Q: The target is a bacterial threonine--tRNA ligase: MLHRAILGSLERFIGILIENFAGALPLWLAPVQAVVLNISEKQADYAADVAQKLHRVGFRAEADLRNEKITYKIREHSLNRLPYQLVVGDKEKADGLVAVRTRGGQDLGQMTVEALIERLHGEVAARSGTA

The starting design is a 79-residue minibinder: SRHERARRLRKEFHARYKDFRKAAKEYKKQKKKYYKELRKEKDKKKRARILKRYLRYAERALEKGIGLMALAQEVFAAQ

Co-folded model of the target and the binder:
């Protein structure tokens, strides 16, 4: 009886810890904050340039240049719970844009790399009070 | 430097984060096993043994999770 009451409270607390850390880290804490995904090999150099531009201003970004279908790359990074995915095709390369997807599946549309940097700086500065 | 300290703390956090996720997964597995076994077992000594085994996994997950929370606060303060 007493053991059961203590066990229930313990299980509830562990559940809270798991929920806080099981799936998604906040942007400021994430090991990879954004991944740049080229649709085809034609945008591989642009995707690498975008990732490097983010690195130069202090973000942890990578480019996924694998010769895979874009839908496969999007699914894989979504399963890994990355905060941001930045899709680049012909239009994005030509106009200096990225198509922005969030971890929650929200499509933020196209924006310039500079606008994205401003958004990311703002989100890091606003930091949530929990992980 | 402050920048270097924050980077080291983030790397340590991410290593411990992986470890916590493993412990949490094992805890969830052992939780299901515990309630299944306990429902079938009526012997007082065996029930106590089943509980003790389960609590070791719960304690391990809890300890790692609390440590991870404290480390996240250190990373936050260092950035």
């Amino acid at each position: 009886m007493l053991h059961r009451a203590i066990l229930g409270s313990l299980e509830r607390f562990i559940g809270i810890l798991i929920e806080n850390f099981a799936g998604a880290l906040p942007l400021w804490l994430a090991p990879v904050q954004a991944v740049v995904l080229n649709i085809s090999e034609k945008q591989a150099d642009y995707a690498a340039d975008v990732a490097q531009k983010l690195h130069r201003v202090g973000f942890r970004a990578e480019a996924d240049l694998r010769n895979e279908k874009i839908t496969y790359k999007i699914r894989e990074h979504s399963l890994n719970r990355l905060p941001y995915q930045l899709v680049v095709g012909d239009k994005e390369k030509a106009d200096g844009l990225v198509a922005v997807r969030t971890r929650g599946g929200q499509d933020l549309g196209q924006m310039t790399v500079e606008a994205l940097i401003e958004r990311l700086h703002g989100e890091v500065a606003a930091r949530s009070g929990t992980a | 430097s402050r920048h270097e300290r924050a980077r080291r703390l983030r790397k340590e956090f991410h290593a411990r984060y992986k470890d916590f996720r493993k412990a949490a997964k094992e805890y969830k597995k052992q939780k299901k096993k515990y309630y299944k076994e306990l429902r079938k077992e009526k012997d007082k000594k065996k029930r106590a043994r089943i509980l003790k085994r389960y609590l070791r996994y719960a304690e391990r997950a809890l300890e790692k999770g609390i440590g991870l929370m404290a480390l996240a606060q250190e990373v936050f303060a260092a950035q």

How does it sit?

A: Nothing here is measured in a lab: structures and outcomes alike are computed predictions. The binder's two helices cover a hydrophobic target helix, including target I14, L17, I18 and F21, and extend over target L25, W28 and L29. Binder Y35 and Y54 hydrogen-bond to target E11. This design is our first reference, meaning the best so far, on which each mutant is built. Residues not marked as the target's are the binder's.

Q: In the binder's second helix, I66 rests against target F13, and L68 against target F21. Is binding enhanced by I66F with L68F?

A: No, predicted binding is greatly diminished, and no reliable pose emerges. Two rigid rings may crowd the target's own aromatics.

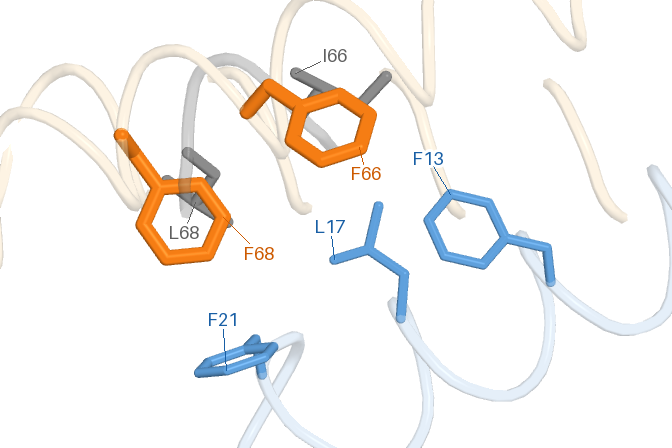
I66F and L68F, with old side chains gray, new ones orange, and target F13, L17 and F21 blue. Only one of the repeated predictions is pictured each time, with dashes for its possible hydrogen bonds; the text follows the consensus of the predictions, so the two can differ.

Q: In the first helix, F13 touches target F21, L25 and L29, while Y17 touches the first two and hydrogen-bonds to target F21's backbone. L68 also meets target F21. How would you classify F13M, Y17L and L68V?

A: Strongly affinity-reducing in the prediction, with no dependable placement. Losing two rings and a hydrogen bond probably loosens this patch.

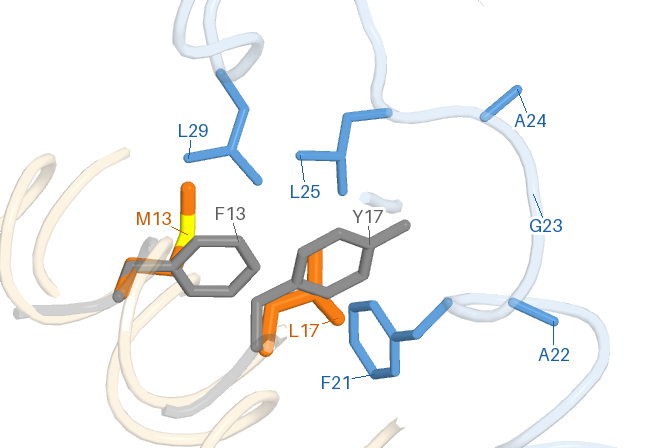
Y17L and F13M laid onto the reference pose, near target F21, L25 and L29.

Q: R21 grazes target F21, K31 grazes target E11, and L62 lies against target L10, F13 and I14. Tell me whether R21Y, K31S and L62M affect binding.

A: They seem to: modelled binding weakens sharply. The pose is uncertain, so contacts cannot explain why.

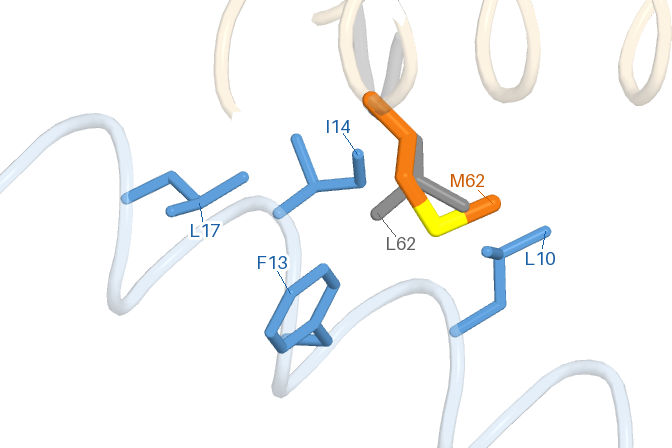
L62M beside target L10, F13, I14 and L17.

Q: Y27 covers target I14 and I18, and G65 just reaches target L17 and F21. Are Y27G and G65L likely to hurt?

A: Yes, they are predicted to hurt badly, leaving no clear pose. Glycine removes a ring and may destabilize the first helix, while leucine may not fit at 65.

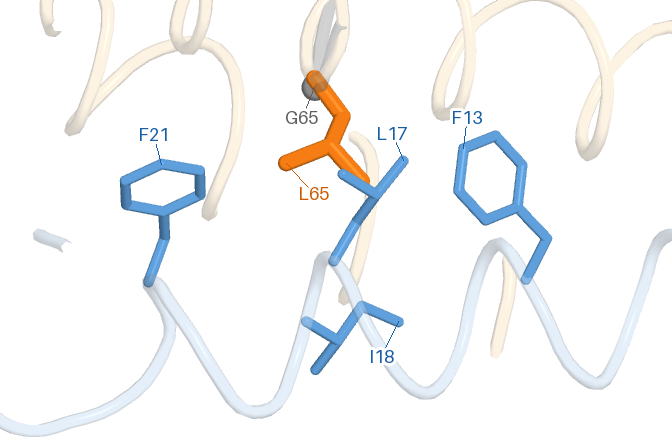
G65L laid onto the reference pose, near target L17 and F21.

Q: Y17 bonds to target F21's backbone, A58 skims target L10 and I14, and A72 skims target W28 and L29. Do Y17F, A58D and A72I give the target a stronger partner than the reference?

A: No, a much weaker one is expected, without a settled pose. Removing the hydroxyl or placing aspartate beside hydrophobic residues could each be costly.

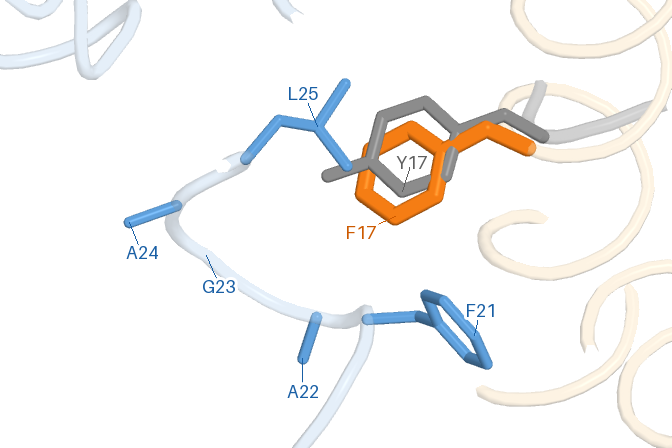
Y17F laid onto the reference pose, near target F21 and L25.

Q: F13 and Y17 share target F21 and L25. F13W with Y17F: keep or toss?

A: Toss; computed binding worsens greatly, and placement is unreliable. Both positions stay aromatic, so rings alone seem insufficient: size at 13 or hydrogen bonding at 17 may matter.

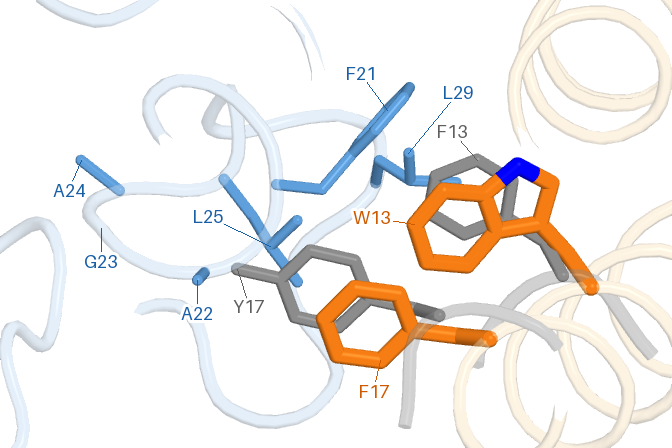
Y17F and F13W beside target F21, L25 and L29.

Q: Y17 holds target F21's backbone, while Y54 touches target L7 and bonds to target E11. Is binding enhanced by Y17M with Y54R?

A: No, it is predicted to diminish. The binder sits differently, with M17 against target I6 and L10, and R54 hydrogen-bonded to target N20. Losing both tyrosines may release the original arrangement.

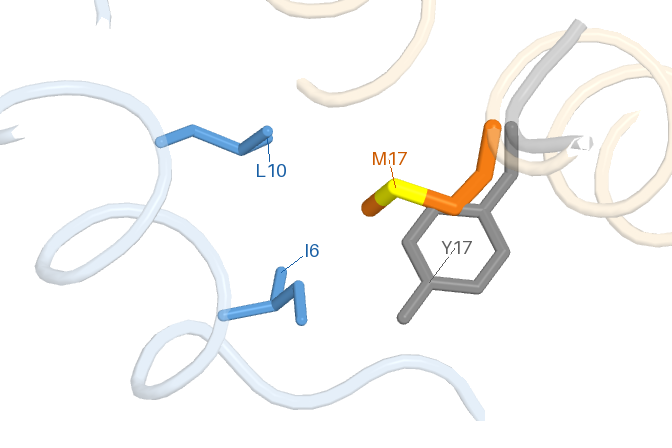
Y17M near target I6 and L10, with the old binder laid onto the new pose.

Q: F13 and Y17 both lean on target F21 and L25. Is F13V with Y17M affinity-enhancing, affinity-reducing or neutral?

A: Heavily affinity-reducing, as modelled, with no trustworthy pose. The smaller side chains probably fill this patch poorly, and methionine cannot replace the hydroxyl.

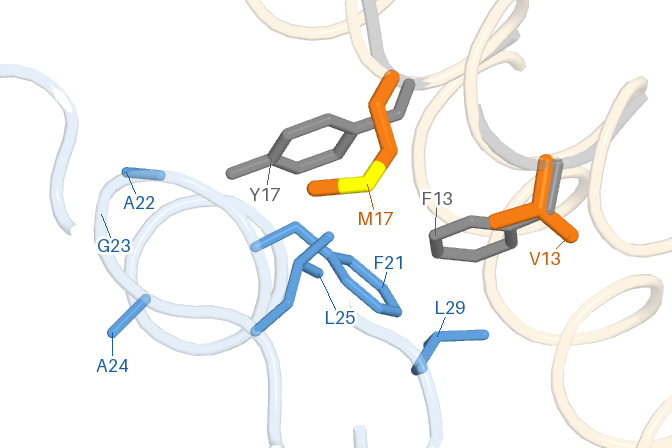
Y17M and F13V laid onto the reference pose, near target F21, L25 and L29.

Q: R10 touches the like-charged target R60, K28 meets target I18, and A72 brushes target W28 and L29. Do R10H, K28R and A72I affect binding?

A: They seem to: predicted binding weakens greatly, and no pose is convincing. Any relief of repulsion is apparently outweighed, perhaps because branched isoleucine fits badly at 72.

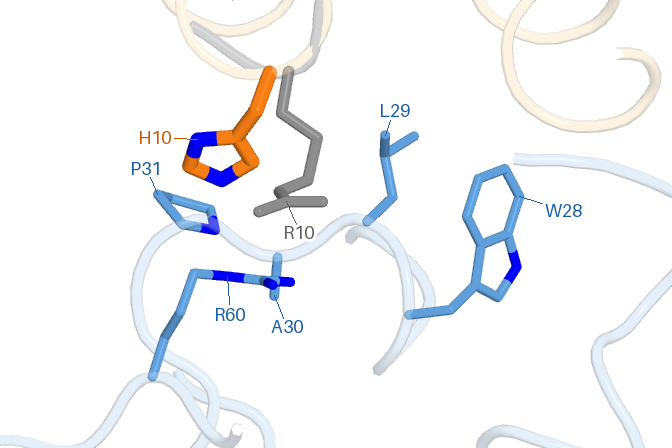
R10H laid onto the reference pose, near target L29, P31 and R60.

Q: H14 hydrogen-bonds to target L29's backbone and touches target P31, while M69 spans target L17 and F21. Would H14I with M69F hurt?

A: Yes, it likely hurts in the prediction. I14 still touches target P31 but loses the bond, F69 retains only target F21, and F76 leaves target R127. The missing bond and reduced packing plausibly account for it.

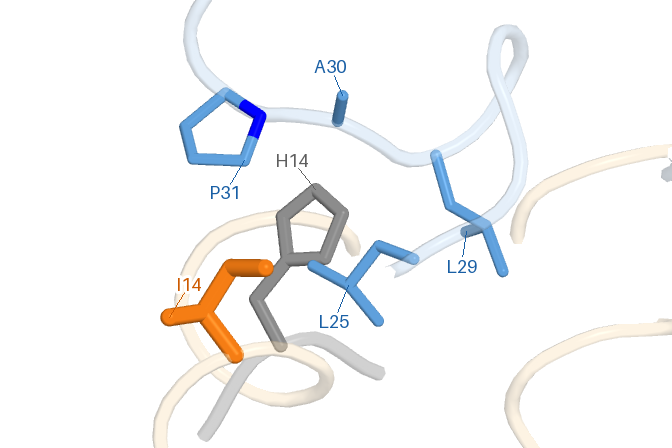
H14I beside target L25, L29, A30 and P31.

Q: F20 nestles among target L17, I18 and F21, and Y34 rests on target L7. Do F20Y and Y34M make a stronger partner?

A: No, a far weaker one is predicted, with no firm pose. A hydroxyl may be unwelcome in that hydrophobic spot, though losing the ring at 34 could also matter.

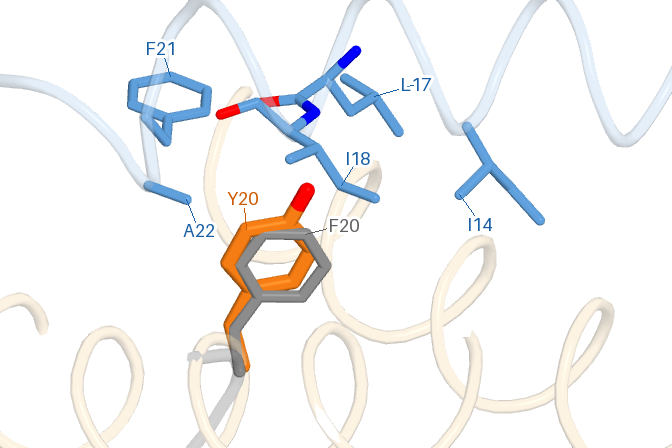
F20Y beside target L17, I18 and F21.

Q: H14 and Y17 bond to the backbone at target L29 and F21, respectively. H14W with Y17W: keep or toss?

A: Keep; predicted binding improves, and this becomes the reference. Both bonds survive. W14 lies against target A30, P31 and R60, and W17 against target L25 and P31. F20 and R21 gain target A22, A72 gains target F21, and R10 stops touching target R60. Tryptophan can donate a hydrogen bond while offering a broader face, which probably suits these target loop residues, though neither change is tested alone.

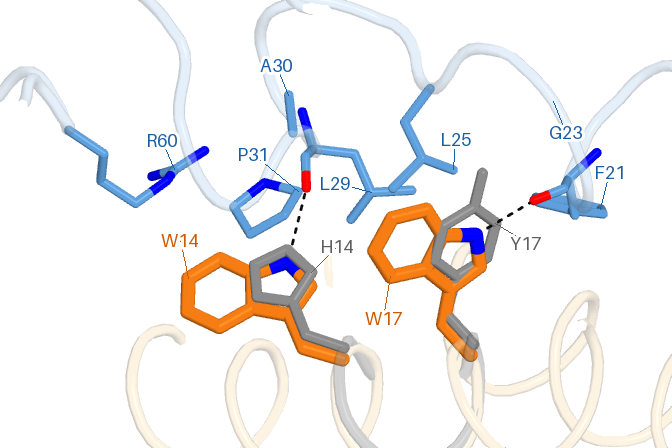
Y17W and H14W beside target F21, L25, L29, P31 and R60.

Q: I66 meets target F13, and F76 meets target W28 and R127. Is binding enhanced by I66M with F76E?

A: Yes, enhanced in the prediction, so both changes join the reference. Each position keeps its partners, so the contacts offer no clear explanation. Flexible methionine may fit better, or glutamate may complement the positive target R127.

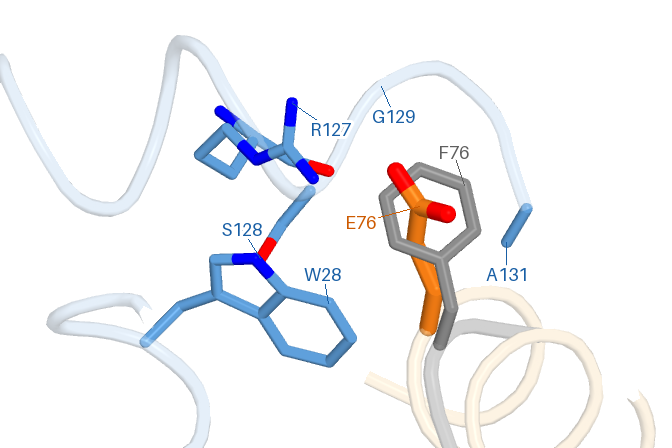
F76E beside target W28 and R127.

Q: F20 now contacts target L17, I18, F21 and A22, and M66 contacts target F13. How would you classify F20H with M66K?

A: Strongly affinity-reducing, by prediction. H20 hydrogen-bonds to target I18's backbone but gives up target L17 and F21, and K66 has no lasting contact. K28 trades target I18 for a salt bridge to target E19, among other shifts. The new polar links apparently cannot replace the lost hydrophobic packing.

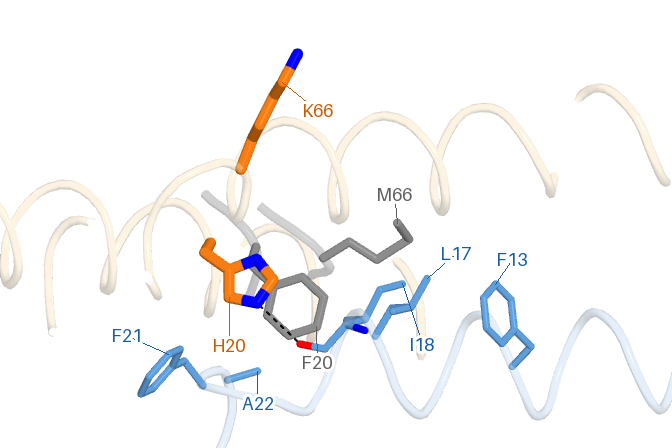
F20H and M66K beside target F13, L17, I18, F21 and A22.

Q: K31 hardly reaches target E11, L62 covers target L10, F13 and I14, and A72 touches target F21. Tell me whether K31R, L62K and A72M affect binding.

A: They seem to: computed binding improves, making this the reference. R31 forms a salt bridge with target E11, and M72 spans target F21, W28 and L29. K62 keeps target L10 and F13, presumably through its hydrocarbon stem, but loses target I14, while M69 loses target L17. The added reach at 31 and 72 may outweigh those losses, though the credit cannot be divided.

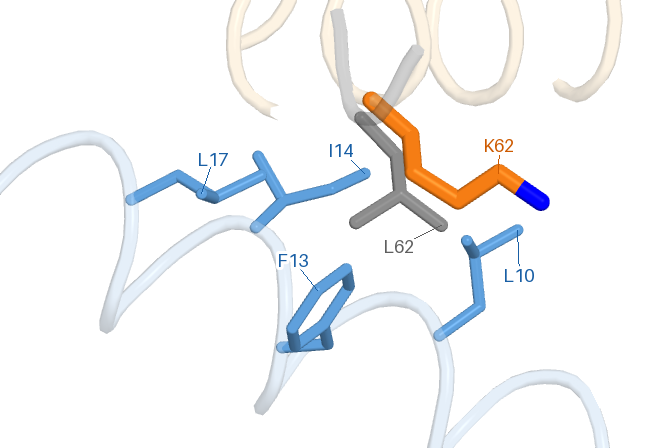
L62K beside target L10, F13, I14 and L17.

Q: F13 sits against target L25 and L29, and L68 against target F21. Is F13V with L68F likely to hurt?

A: Yes, it is expected to hurt severely. V13 adds target P31 and F68 adds target L25 and L29, but W14 loses its backbone bond and its contacts with target A30 and R60. The repacking probably displaces that tryptophan.

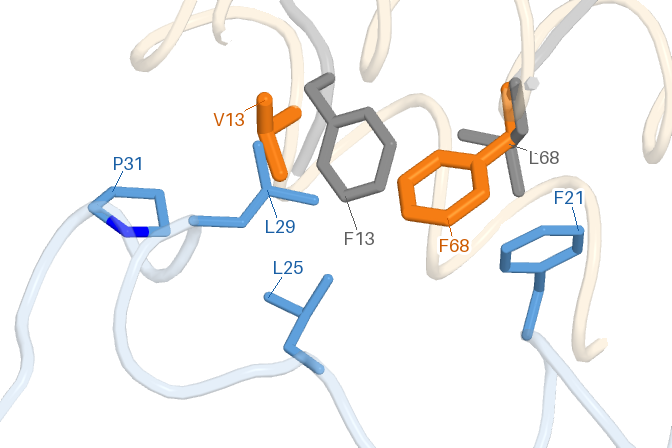
F13V and L68F near target F21, L25, L29 and P31, with the old binder laid onto the new pose.

Q: R7 has no stable target contact, R21 touches target A22, and A61 grazes target I14. Do R7A, R21L and A61V make a stronger partner than the reference?

A: No, a weaker one, as modelled. A7 stays uninvolved, L21 adds target R81, and V61 settles against target I14. However, F20 loses target A22, and W14 again loses its backbone bond and target R60, which may cost more than the new packing returns.

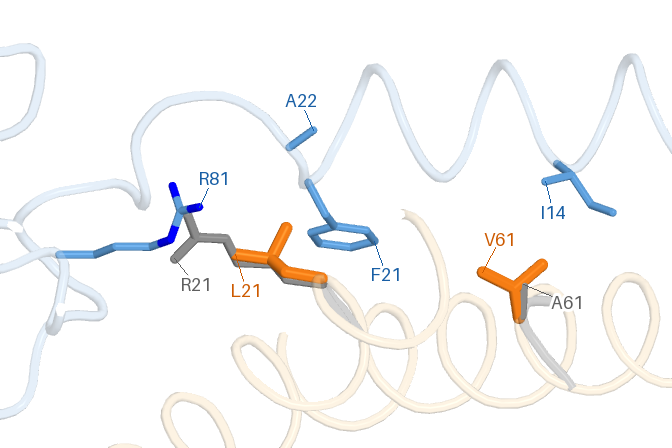
R21L and A61V near target I14, A22 and R81, with the old binder laid onto the new pose.

Q: Which design is best overall?

A: The one carrying H14W, Y17W, K31R, L62K, I66M, A72M and F76E. It is predicted to bind far better than the start, with a confidently modelled interface.

Its sequence is: SRHERARRLRKEFWARWKDFRKAAKEYKKQRKKYYKELRKEKDKKKRARILKRYLRYAERAKEKGMGLMALMQEVEAAQ

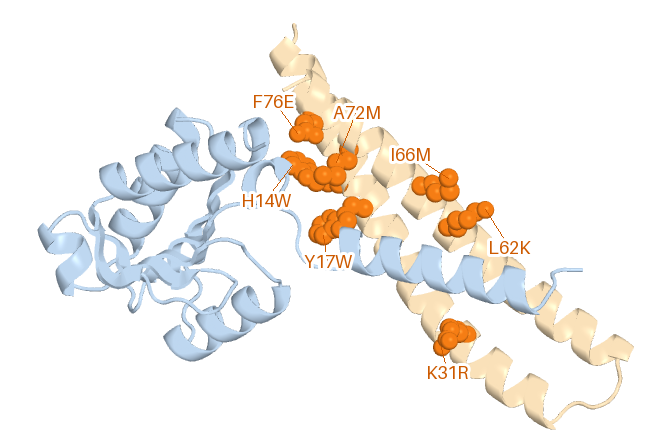
The whole final complex, with the target pale blue, the binder pale orange, and side chains that differ from the start as orange spheres.

Q: What does this target want from a binder?

A: The changes come in groups, so lessons about single positions are inferences. The predictions favor large hydrogen-bonding aromatics at 14 and 17, with tryptophans engaging the backbone at target L29 and F21. They favor hydrophobic cover from F13, F20, Y27, L68 and M69 along the stretch from target I14 to L29, plus flexible methionines at 66 and 72. Around target E11, they favor arginine at 31 alongside the hydroxyls of Y35 and Y54. Lysine at 62 and glutamate at 76 are accommodated.

They disfavor mutants that remove the hydrogen-bond donor at 14 or 17, make 20 more polar, replace F13, put isoleucine at 72, or introduce phenylalanine at 66, 68 or 69. Extra packing is not favored when it comes at the expense of W14's backbone bond.